# Tuning a minibinder against a peptidase A2 domain-containing protein

The target is a peptidase A2 domain-containing protein from Candidatus Altarchaeota.

Target sequence: MALTVRYKKGPKRVYRPYIEVVLCNEDKSKKVACLLDSGADTSFIPRAFAEYLNLNLSAEPEESKGVMGTFETVLSHMTIIVPKARPRIILPVVPVRVPVEDKFDPMFLIGRNGFFDKFEITFREHKREVKLKIVPKRAY

Starting binder sequence: MEDYIIIVYISESMPKKNRIEYLKKLIRFVKRMIKKGVDVKEVIVITDPKDIKRFKDITLEDLLEFLEKLLKKVQ

This is the structural model for those sequences.
């Protein structure tokens, strides 16, 4: 299975490798465009969105460092569905960091842990597209 | 009805404590899917980058049994 997605214009009218996913937990879900960010260890979503999904936010806050400086986040987990893959792909129990409070423009980032480790991902910058391929099965 | 593939990754380099927590969360997720009657076409389990197993024609109940056995083994 392979999925090809075109880059989308993000903030400041720059084309970036956004992927349309469904983020869900229990009976709550919402389709969002998330930036595929190989520079992020862990996915990140806004606090208000995590509260909408009713994520478990009871973990101890810890400092996170990003481009915008140091801020506190809580580690949680969510399910990611890739709705345009055929068959659809469910990635359960994906780690996600949620800020203690929303101080900046909302960011939806898909990081390496729990997503990149399940795919071969090809960024074709000159074509403004990204390809997702499920990691190949070893011959047995 | 939508066909689904579930992909899970359980790293052997993951600390034992973290692996136990992850397995418990996976078990809860699979139980919820069974309750909702979700149908899956394929389950992919990655335990190491070099060891990828694909299970076709298994039920969510079979996956649950596998995860519960694995959790007992790790504990």
């Amino acid at each position: 299975m392979a999925l090809t997605v075109r880059y989308k214009k993000g903030p400041k009218r720059v084309y970036r490798p956004y992927i349309e996913v469904v983020l869900c937990n229990e009976d709550k879900s919402k389709k969002v465009a998330c930036l595929l960010d190989s520079g992020a260890d862990t996915s990140f979503i806004p606090r208000a969105f995590a509260e909408y999904l009713n994520l478990n936010l009871s973990a101890e806050p810890e400092e996170s460092k990003g481009v915008m400086g140091t801020f506190e986040t809580v580690l949680s987990h969510m399910t990611i569905i890739v709705p345009k893959a055929r068959p659809r792909i469910i990635l359960p129990v994906v780690p996600v960091r949620v800020p203690v409070e929303d101080k900046f423009d909302p960011m939806f980032l898909i990081g390496r842990n729990g997503f990149f480790d399940k795919f071969e991902i090809t960024f074709r910058e000159h074509k403004r597209e990204v390809k997702l391929k499920i990691v190949p099965k070893r011959a047995y | 009805m939508e066909d689904y593939i579930i992909i899970v990754y359980i790293s052997e380099s993951m600390p034992k404590k973290n692996r136990i927590e992850y397995l418990k969360k996976l078990i809860r997720f699979v139980k919820r899917m069974i309750k909702k009657g979700v149908d899956v076409k394929e389950v992919i389990v990655i335990t190491d980058p070099k060891d990828i197993k694909r299970f076709k024609d298994i039920t969510l109940e079979d996956l649950l049994e596998f995860l519960e056995k694995l959790l007992k083994k790790v504990q």

Every structure and binding outcome described here is computed rather than measured.

## Trial 1: p.Tyr9Asp + p.Lys25Asp

In the starting binder, p.Tyr9Asp + p.Lys25Asp is predicted to stabilize the complex. Binder Tyr9 rests against target Asp117, whereas Asp9 forms a salt bridge with neighbouring target Lys118. That attraction may outweigh the repulsion between the two aspartates. Binder position 25 keeps target Val93 but loses His77, and a few packing contacts disappear elsewhere. Neither substitution can be credited alone. Both carry forward into the reference, the best design so far, on which the next trial builds.

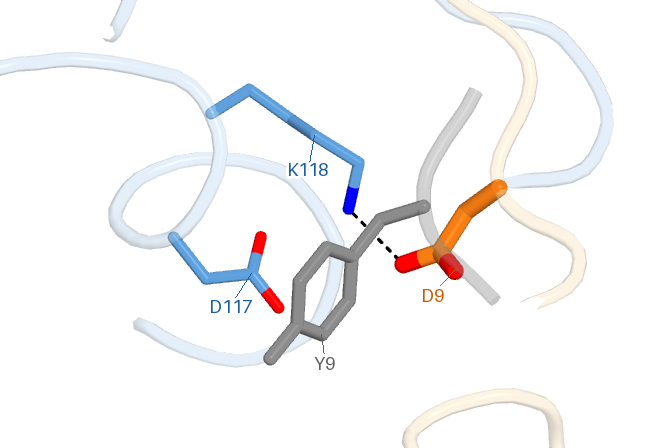
Binder p.Tyr9Asp beside target Asp117 and Lys118, with the old side chain gray, the new one orange and target residues blue. Here and below, any dashes link polar atoms that lie close in one sampled model; a bond that most other predictions lack is treated as absent in the text.

## Trial 2: p.Glu2Pro + p.Phe29Val

The pair p.Glu2Pro + p.Phe29Val is predicted to boost binding and joins the reference. Binder Pro2 lies against target Arg88, where the reference's glutamate makes no lasting contact. The smaller binder Val29 keeps target Pro92 but releases Ile90, which binder Met33 now reaches. Removing the ring may let the first helix settle differently, although the proline could equally explain the gain.

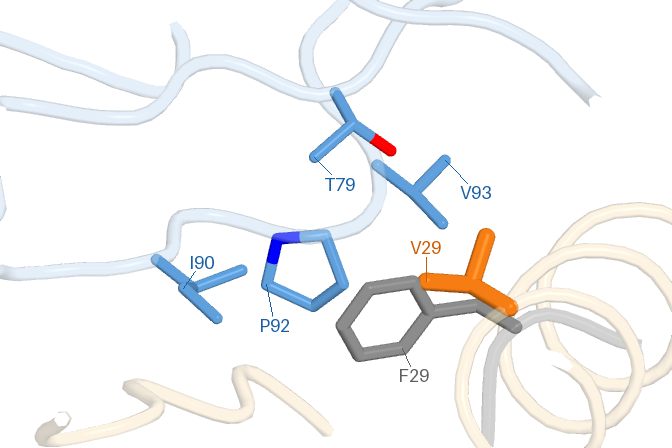
Binder p.Phe29Val with target Thr79, Ile90, Pro92 and Val93.

## Trial 3: p.Asp3Tyr + p.Ile46Leu

Introducing p.Asp3Tyr + p.Ile46Leu is predicted to destabilize the complex greatly, so the reference stands. Binder Tyr3 retains the backbone hydrogen bond to target Arg88 and adds contact with Pro87. Binder Leu46 meets target Lys118, as the isoleucine does. These contacts do not explain the loss.

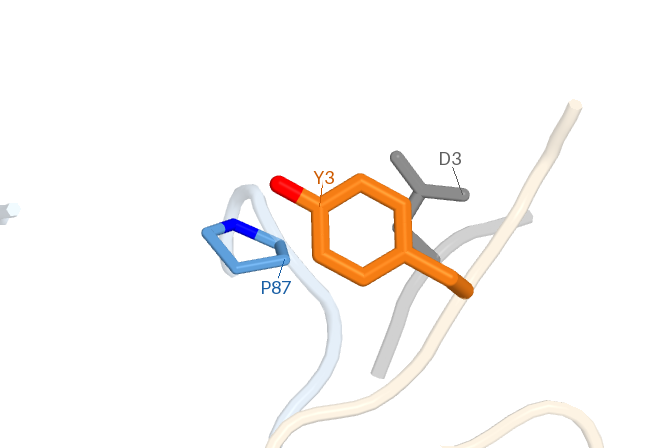
Binder p.Asp3Tyr next to target Pro87.

## Trial 4: p.Pro2Gln + p.Asp9Glu

The combination p.Pro2Gln + p.Asp9Glu is predicted to diminish binding and is dropped. Binder position 2 still touches target Arg88. Binder Glu9 remains near target Asp117 and keeps the salt bridge to Lys118, but no longer nestles against that lysine. The longer acid may fit less well, or the binder's loop may miss proline's rigidity.

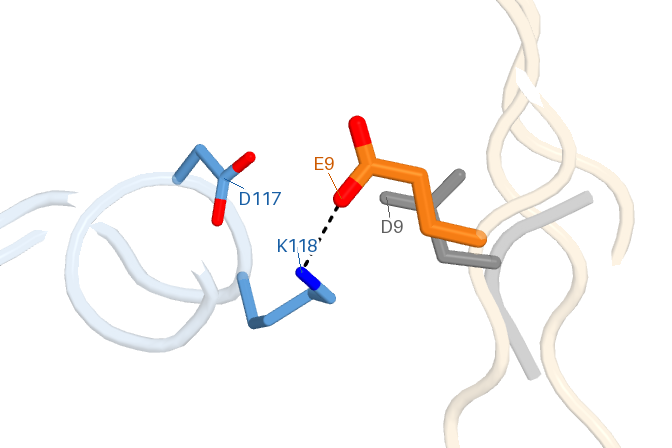
Binder p.Asp9Glu with target Asp117 and Lys118.

## Trial 5: p.Leu26Ala + p.Arg32Lys

Making p.Leu26Ala + p.Arg32Lys is predicted to destabilize the complex, and neither is kept. Binder Leu26 covers target Pro92 and Val93, which alanine hardly reaches. Binder Lys32 trades arginine's packing against target Glu26 and salt bridge with Asp27 for a hydrogen bond to the Glu26 backbone. Binder Asp25 also leaves target Val93. Thinner coverage of this hydrophobic patch may be the cost, despite new contacts elsewhere.

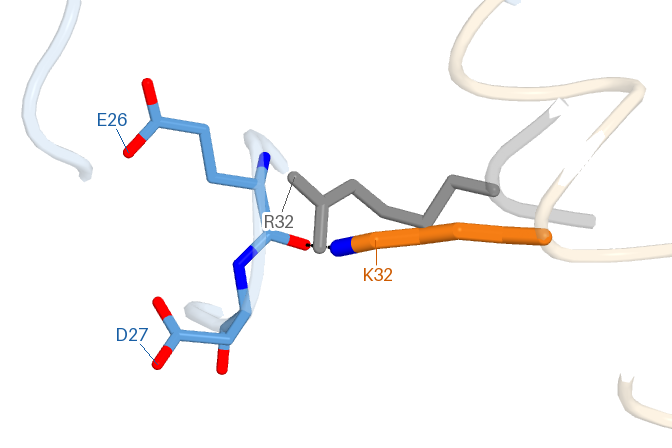
Binder p.Arg32Lys near target Glu26 and Asp27.

## Trial 6: p.Arg28Lys + p.Arg54Lys

With p.Arg28Lys + p.Arg54Lys, predicted binding is essentially unchanged, and the reference stays. Binder position 28 has no regular partner on the target in either form. Binder position 54 loses target Lys137, but binder Glu42 gains a salt bridge to it and binder Ile52 meets target Tyr140, possibly compensating.

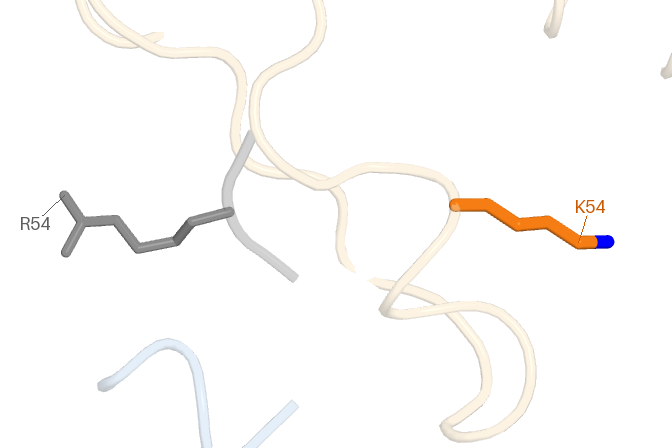
Binder p.Arg54Lys, with the old binder overlaid on the new pose and no target residue near enough to draw.

## Trial 7: p.Tyr22Lys + p.Arg32Gly

The pair p.Tyr22Lys + p.Arg32Gly is predicted to leave stability about the same and is not adopted. Binder Lys22 only grazes target Val93, where tyrosine sits snugly. Binder Gly32 gives up target Glu26 and Asp27, while binder Lys36 picks up a hydrogen bond to the target's Glu26 backbone. Neither original side chain appears essential.

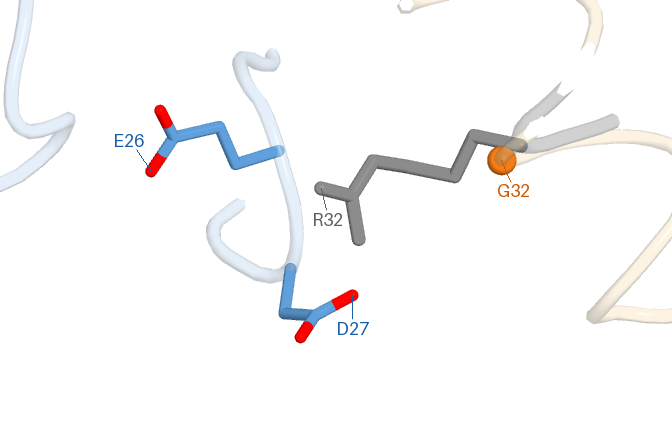
Binder p.Arg32Gly with target Glu26 and Asp27.

## Trial 8: p.Met33Leu + p.Lys50Glu + p.Arg54His

The triple substitution p.Met33Leu + p.Lys50Glu + p.Arg54His is predicted to boost binding, giving a new reference. Binder Leu33 and His54 preserve contacts with target Ile90 and Lys137, respectively, and binder position 50 loses a faint touch on target Arg138. The contacts offer little explanation. Reducing positive charge near the target's basic Lys137 and Arg138 could help, but no substitution is tested alone.

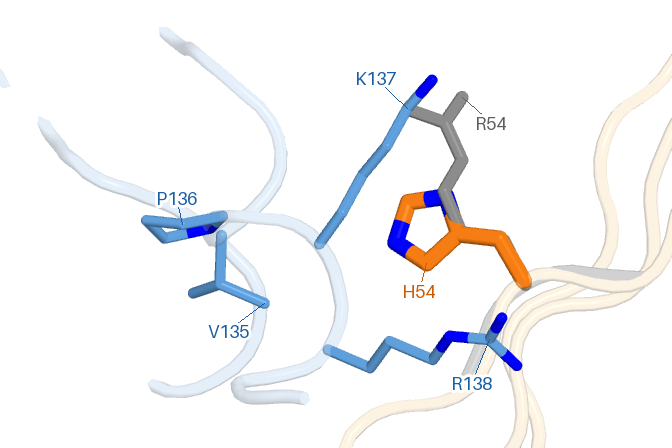
Binder p.Arg54His alongside target Val135, Pro136, Lys137 and Arg138.

## Trial 9: p.Ile5Leu + p.Ile7Met + p.Val29Gln

Applying p.Ile5Leu + p.Ile7Met + p.Val29Gln is predicted to diminish binding sharply, and all are discarded. Binder positions 5 and 7 keep their packing partners and their backbone hydrogen bonds to the target strand, and Leu5 even adds target Ile134. Binder Gln29 still meets target Pro92. The cause is therefore unclear. Beta-branched isoleucines may support the binder strand better, or polar glutamine may suit the hydrophobic surface poorly.

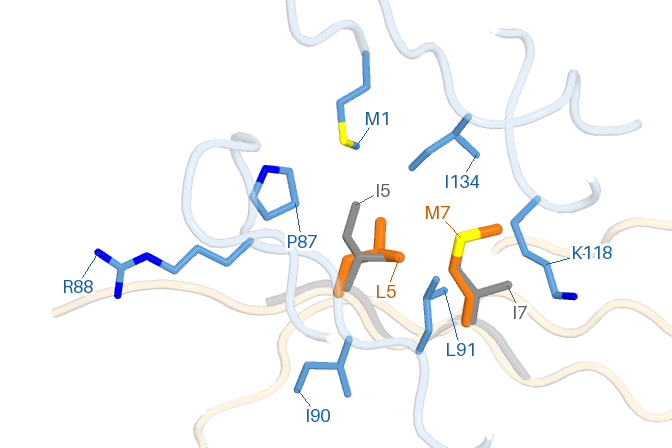
Binder p.Ile5Leu + p.Ile7Met among target Pro87, Arg88, Ile90, Leu91, Lys118 and Ile134.

## Trial 10: p.Asp25Tyr + p.Leu26Arg

The change p.Asp25Tyr + p.Leu26Arg is predicted to destabilize the complex severely and is set aside. In the reference, both binder positions touch target Val93, and Leu26 also covers target Pro92. The variant cannot be placed reliably on the target, so its contacts are unknown. Forcing a charged arginine onto that nonpolar patch is a plausible cause.

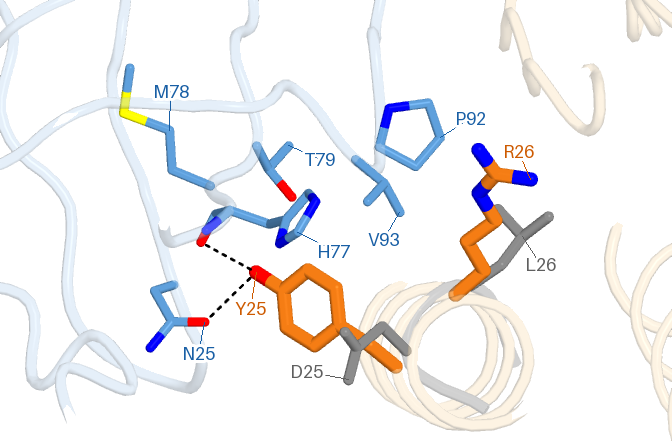
Binder p.Asp25Tyr + p.Leu26Arg with target His77, Thr79, Pro92 and Val93.

## Trial 11: p.Tyr22His + p.Asp51Ile

Predicted binding holds roughly steady with p.Tyr22His + p.Asp51Ile, leaving the reference in place. Binder His22 takes over tyrosine's contact with target Val93, suggesting a smaller ring suffices. Binder position 51 merely exchanges a glancing contact with target Tyr140 for one with Arg138.

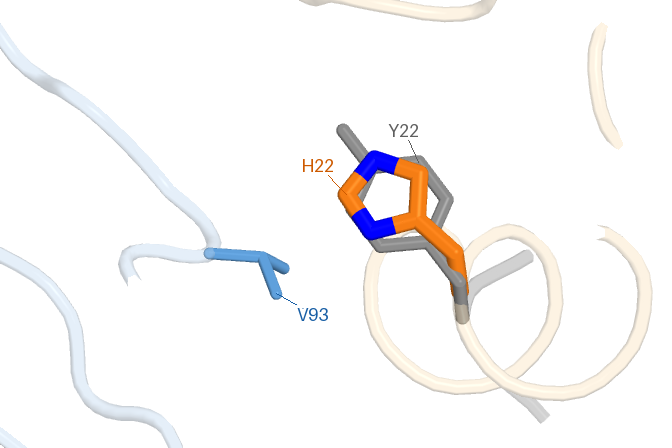
Binder p.Tyr22His beside target Val93.

## Trial 12: p.Ile10Val + p.Leu26Thr + p.Ile58Ala

The set p.Ile10Val + p.Leu26Thr + p.Ile58Ala is predicted to have little effect on stability and is not retained. Binder loop positions 10 and 58 lack consistent target contacts before and after. Binder Thr26 only skims target Pro92 and Val93, while binder Asp25 gains packing and a hydrogen bond with target His77. That may offset the loss, so leucine at position 26 is apparently replaceable in some settings.

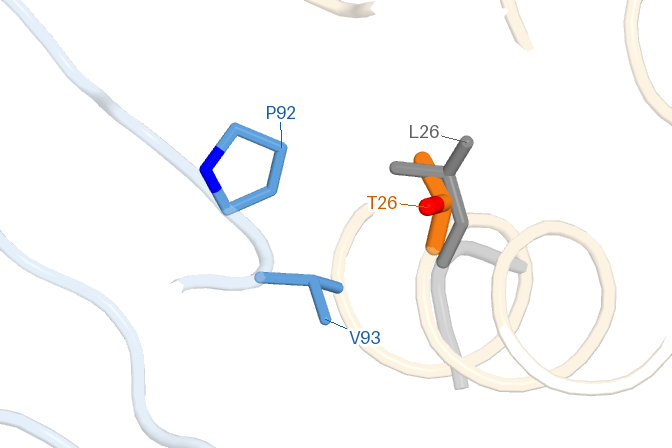
Binder p.Leu26Thr with target Pro92 and Val93.

## Trial 13: p.Asp9Gln + p.Ile52Met

Introducing p.Asp9Gln + p.Ile52Met is predicted to diminish binding, so the reference remains. Binder Gln9 avoids the charge repulsion with target Asp117, but offers Lys118 only a hydrogen bond in place of a salt bridge and packing. Binder Met52 maintains contact with target Val135, making the lost charge pair the likelier explanation.

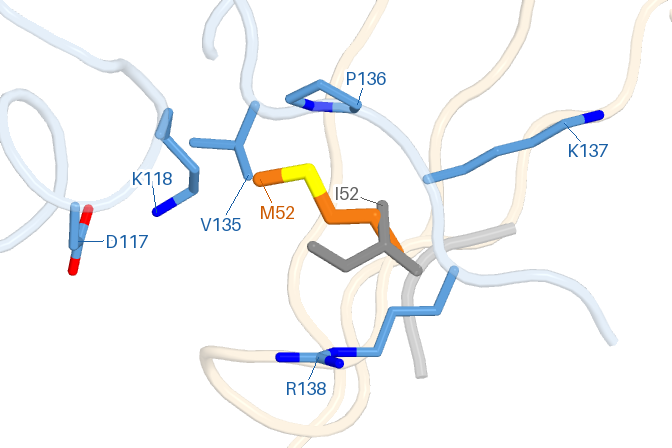
Binder p.Ile52Met with target Asp117, Lys118 and Val135 through Arg138.

## Trial 14: p.Asp9Trp + p.Ile52Asp

The pairing p.Asp9Trp + p.Ile52Asp is predicted to destabilize the complex greatly and is dropped. Binder Trp9 cannot form the salt bridge and scarcely contacts target Lys118. Binder Asp52 replaces hydrophobic packing against target Val135 with marginal contacts from Val135 to Arg138. Either loss could matter, and a salt bridge between binder Arg32 and target Asp27 does not rescue the design.

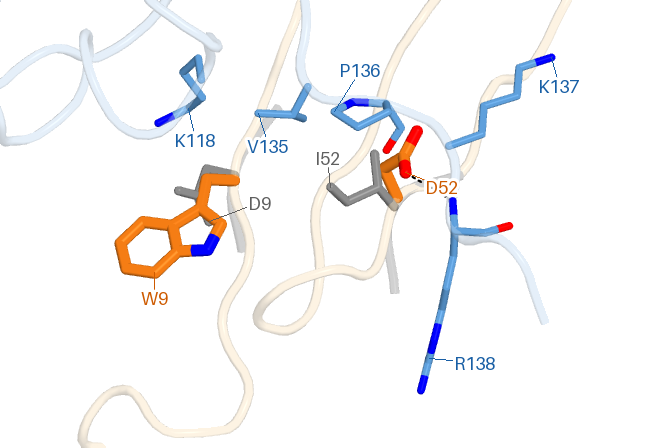
Binder p.Asp9Trp + p.Ile52Asp near target Lys118 and Val135 through Arg138.

## Trial 15: p.Asp25Phe + p.Ile52Leu

After p.Asp25Phe + p.Ile52Leu, binding is predicted to stay much the same, and neither carries forward. Binder Phe25 keeps target Val93 and extends across His77 and Met78. Meanwhile, binder Leu52 slips off target Val135, just brushing Arg138, and binder Ile44 loses target Ile134. Gains on one side may cancel losses on the other.

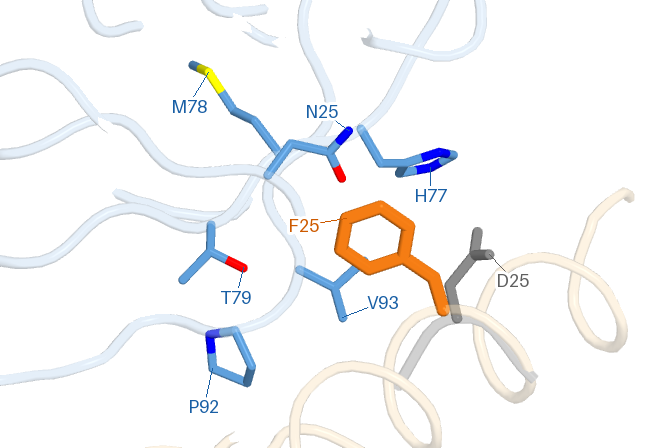
Binder p.Asp25Phe with target His77, Met78, Thr79, Pro92 and Val93.

## Trial 16: p.Ile6Val + p.Asp9Leu + p.Lys41Arg

Combining p.Ile6Val + p.Asp9Leu + p.Lys41Arg is predicted to diminish binding steeply, so the reference stands. Binder Val6 still rests on target Ile90 and Pro92, and binder Arg41 makes fuller contact with target Pro87. Binder Leu9, however, loses the salt bridge and hardly reaches target Asp117 or Lys118. This again points to position 9, though the smaller Val6 may contribute.

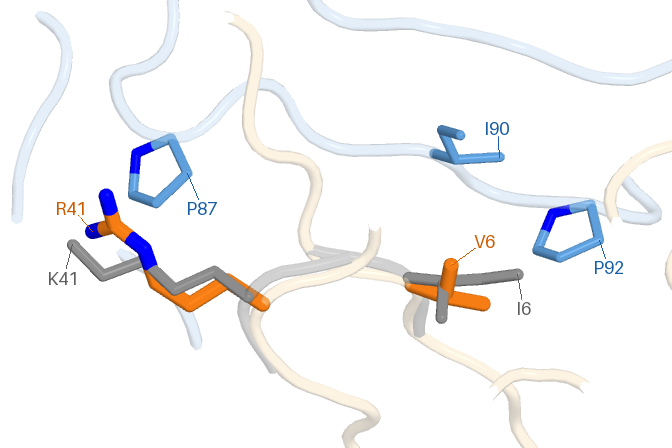
Binder p.Ile6Val + p.Lys41Arg with target Pro87, Ile90 and Pro92.

## Trial 17: p.Ile6Val + p.Ile7Tyr

The double substitution p.Ile6Val + p.Ile7Tyr is predicted to destabilize the complex strongly and is discarded. Both binder positions keep their partners, and Tyr7 adds contact with target Val135 and a hydrogen bond to the target's Lys118 backbone. Yet binder Asp9 stops packing against that lysine. The bulky ring may crowd the site, although Val6, shared with trial 16, cannot be ruled out.

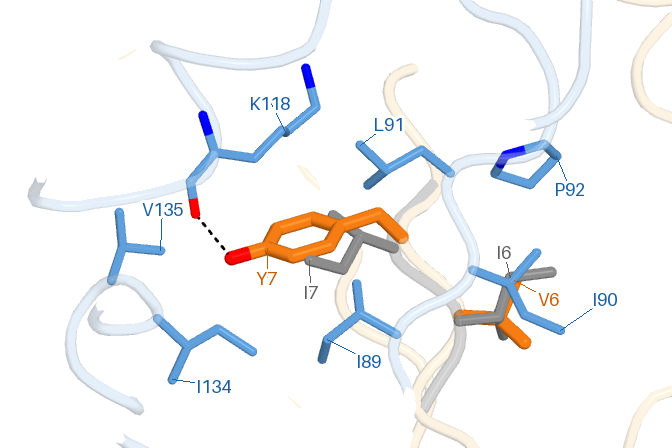
Binder p.Ile6Val + p.Ile7Tyr among target Ile89 through Pro92, Lys118, Ile134 and Val135.

## Trial 18: p.Asp9Trp + p.Ile52Tyr

Making p.Asp9Trp + p.Ile52Tyr is predicted to diminish binding greatly, and neither is kept. Binder Tyr52 retains target Val135, hydrogen-bonds to its backbone and reaches Pro136 and Lys137. Binder Trp9 again gives up the salt bridge and only grazes target Lys118. With large losses here and in trial 14, despite very different contacts at position 52, the shared tryptophan is the likely cause.

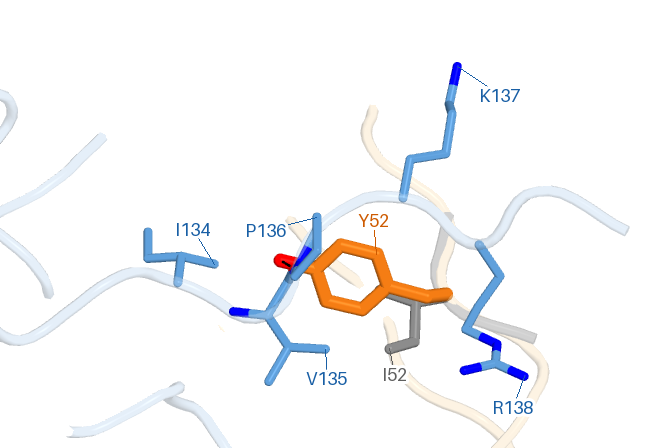
Binder p.Ile52Tyr beside target Ile134 through Arg138.

## What this target wants from a binder

The best design comes from trial 8 and carries p.Glu2Pro + p.Tyr9Asp + p.Lys25Asp + p.Phe29Val + p.Met33Leu + p.Lys50Glu + p.Arg54His. Together, these are predicted to stabilize the complex greatly relative to the start, with a confidently modelled interface.

Final binder sequence: MPDYIIIVDISESMPKKNRIEYLKDLIRVVKRLIKKGVDVKEVIVITDPEDIKHFKDITLEDLLEFLEKLLKKVQ

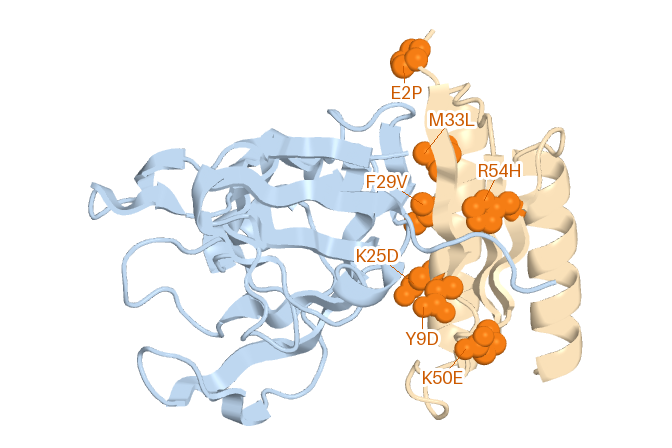
The final complex, with the target pale blue, the binder pale orange and side chains that differ from the start as orange spheres.

The predictions favor a binder whose first strand pairs with the target, using the backbones of positions 3, 5 and 7 to hydrogen-bond with target Arg88 and Ile90. Binder Ile5, Ile6 and Ile7 supply branched hydrophobic side chains. Every trial altering them or binder Asp3 fares far worse, though always with multiple substitutions. At binder position 9, the preference is for a short acid facing target Lys118, as designs with longer or uncharged residues all fall behind.

Around that strand, the models favor moderately sized hydrophobic residues: binder Leu26, Val29 and Leu33 over target Ile90, Pro92 and Val93, binder Ile46 against target Lys118, and binder Ile52 against target Val135. Less positive charge near target Lys137 and Arg138 may also help, while binder positions 22, 28 and 51 appear tolerant. The predictions argue against placing arginine at binder position 26, giving up Asp9, or reshaping the pairing strand, even when the new side chains add contacts.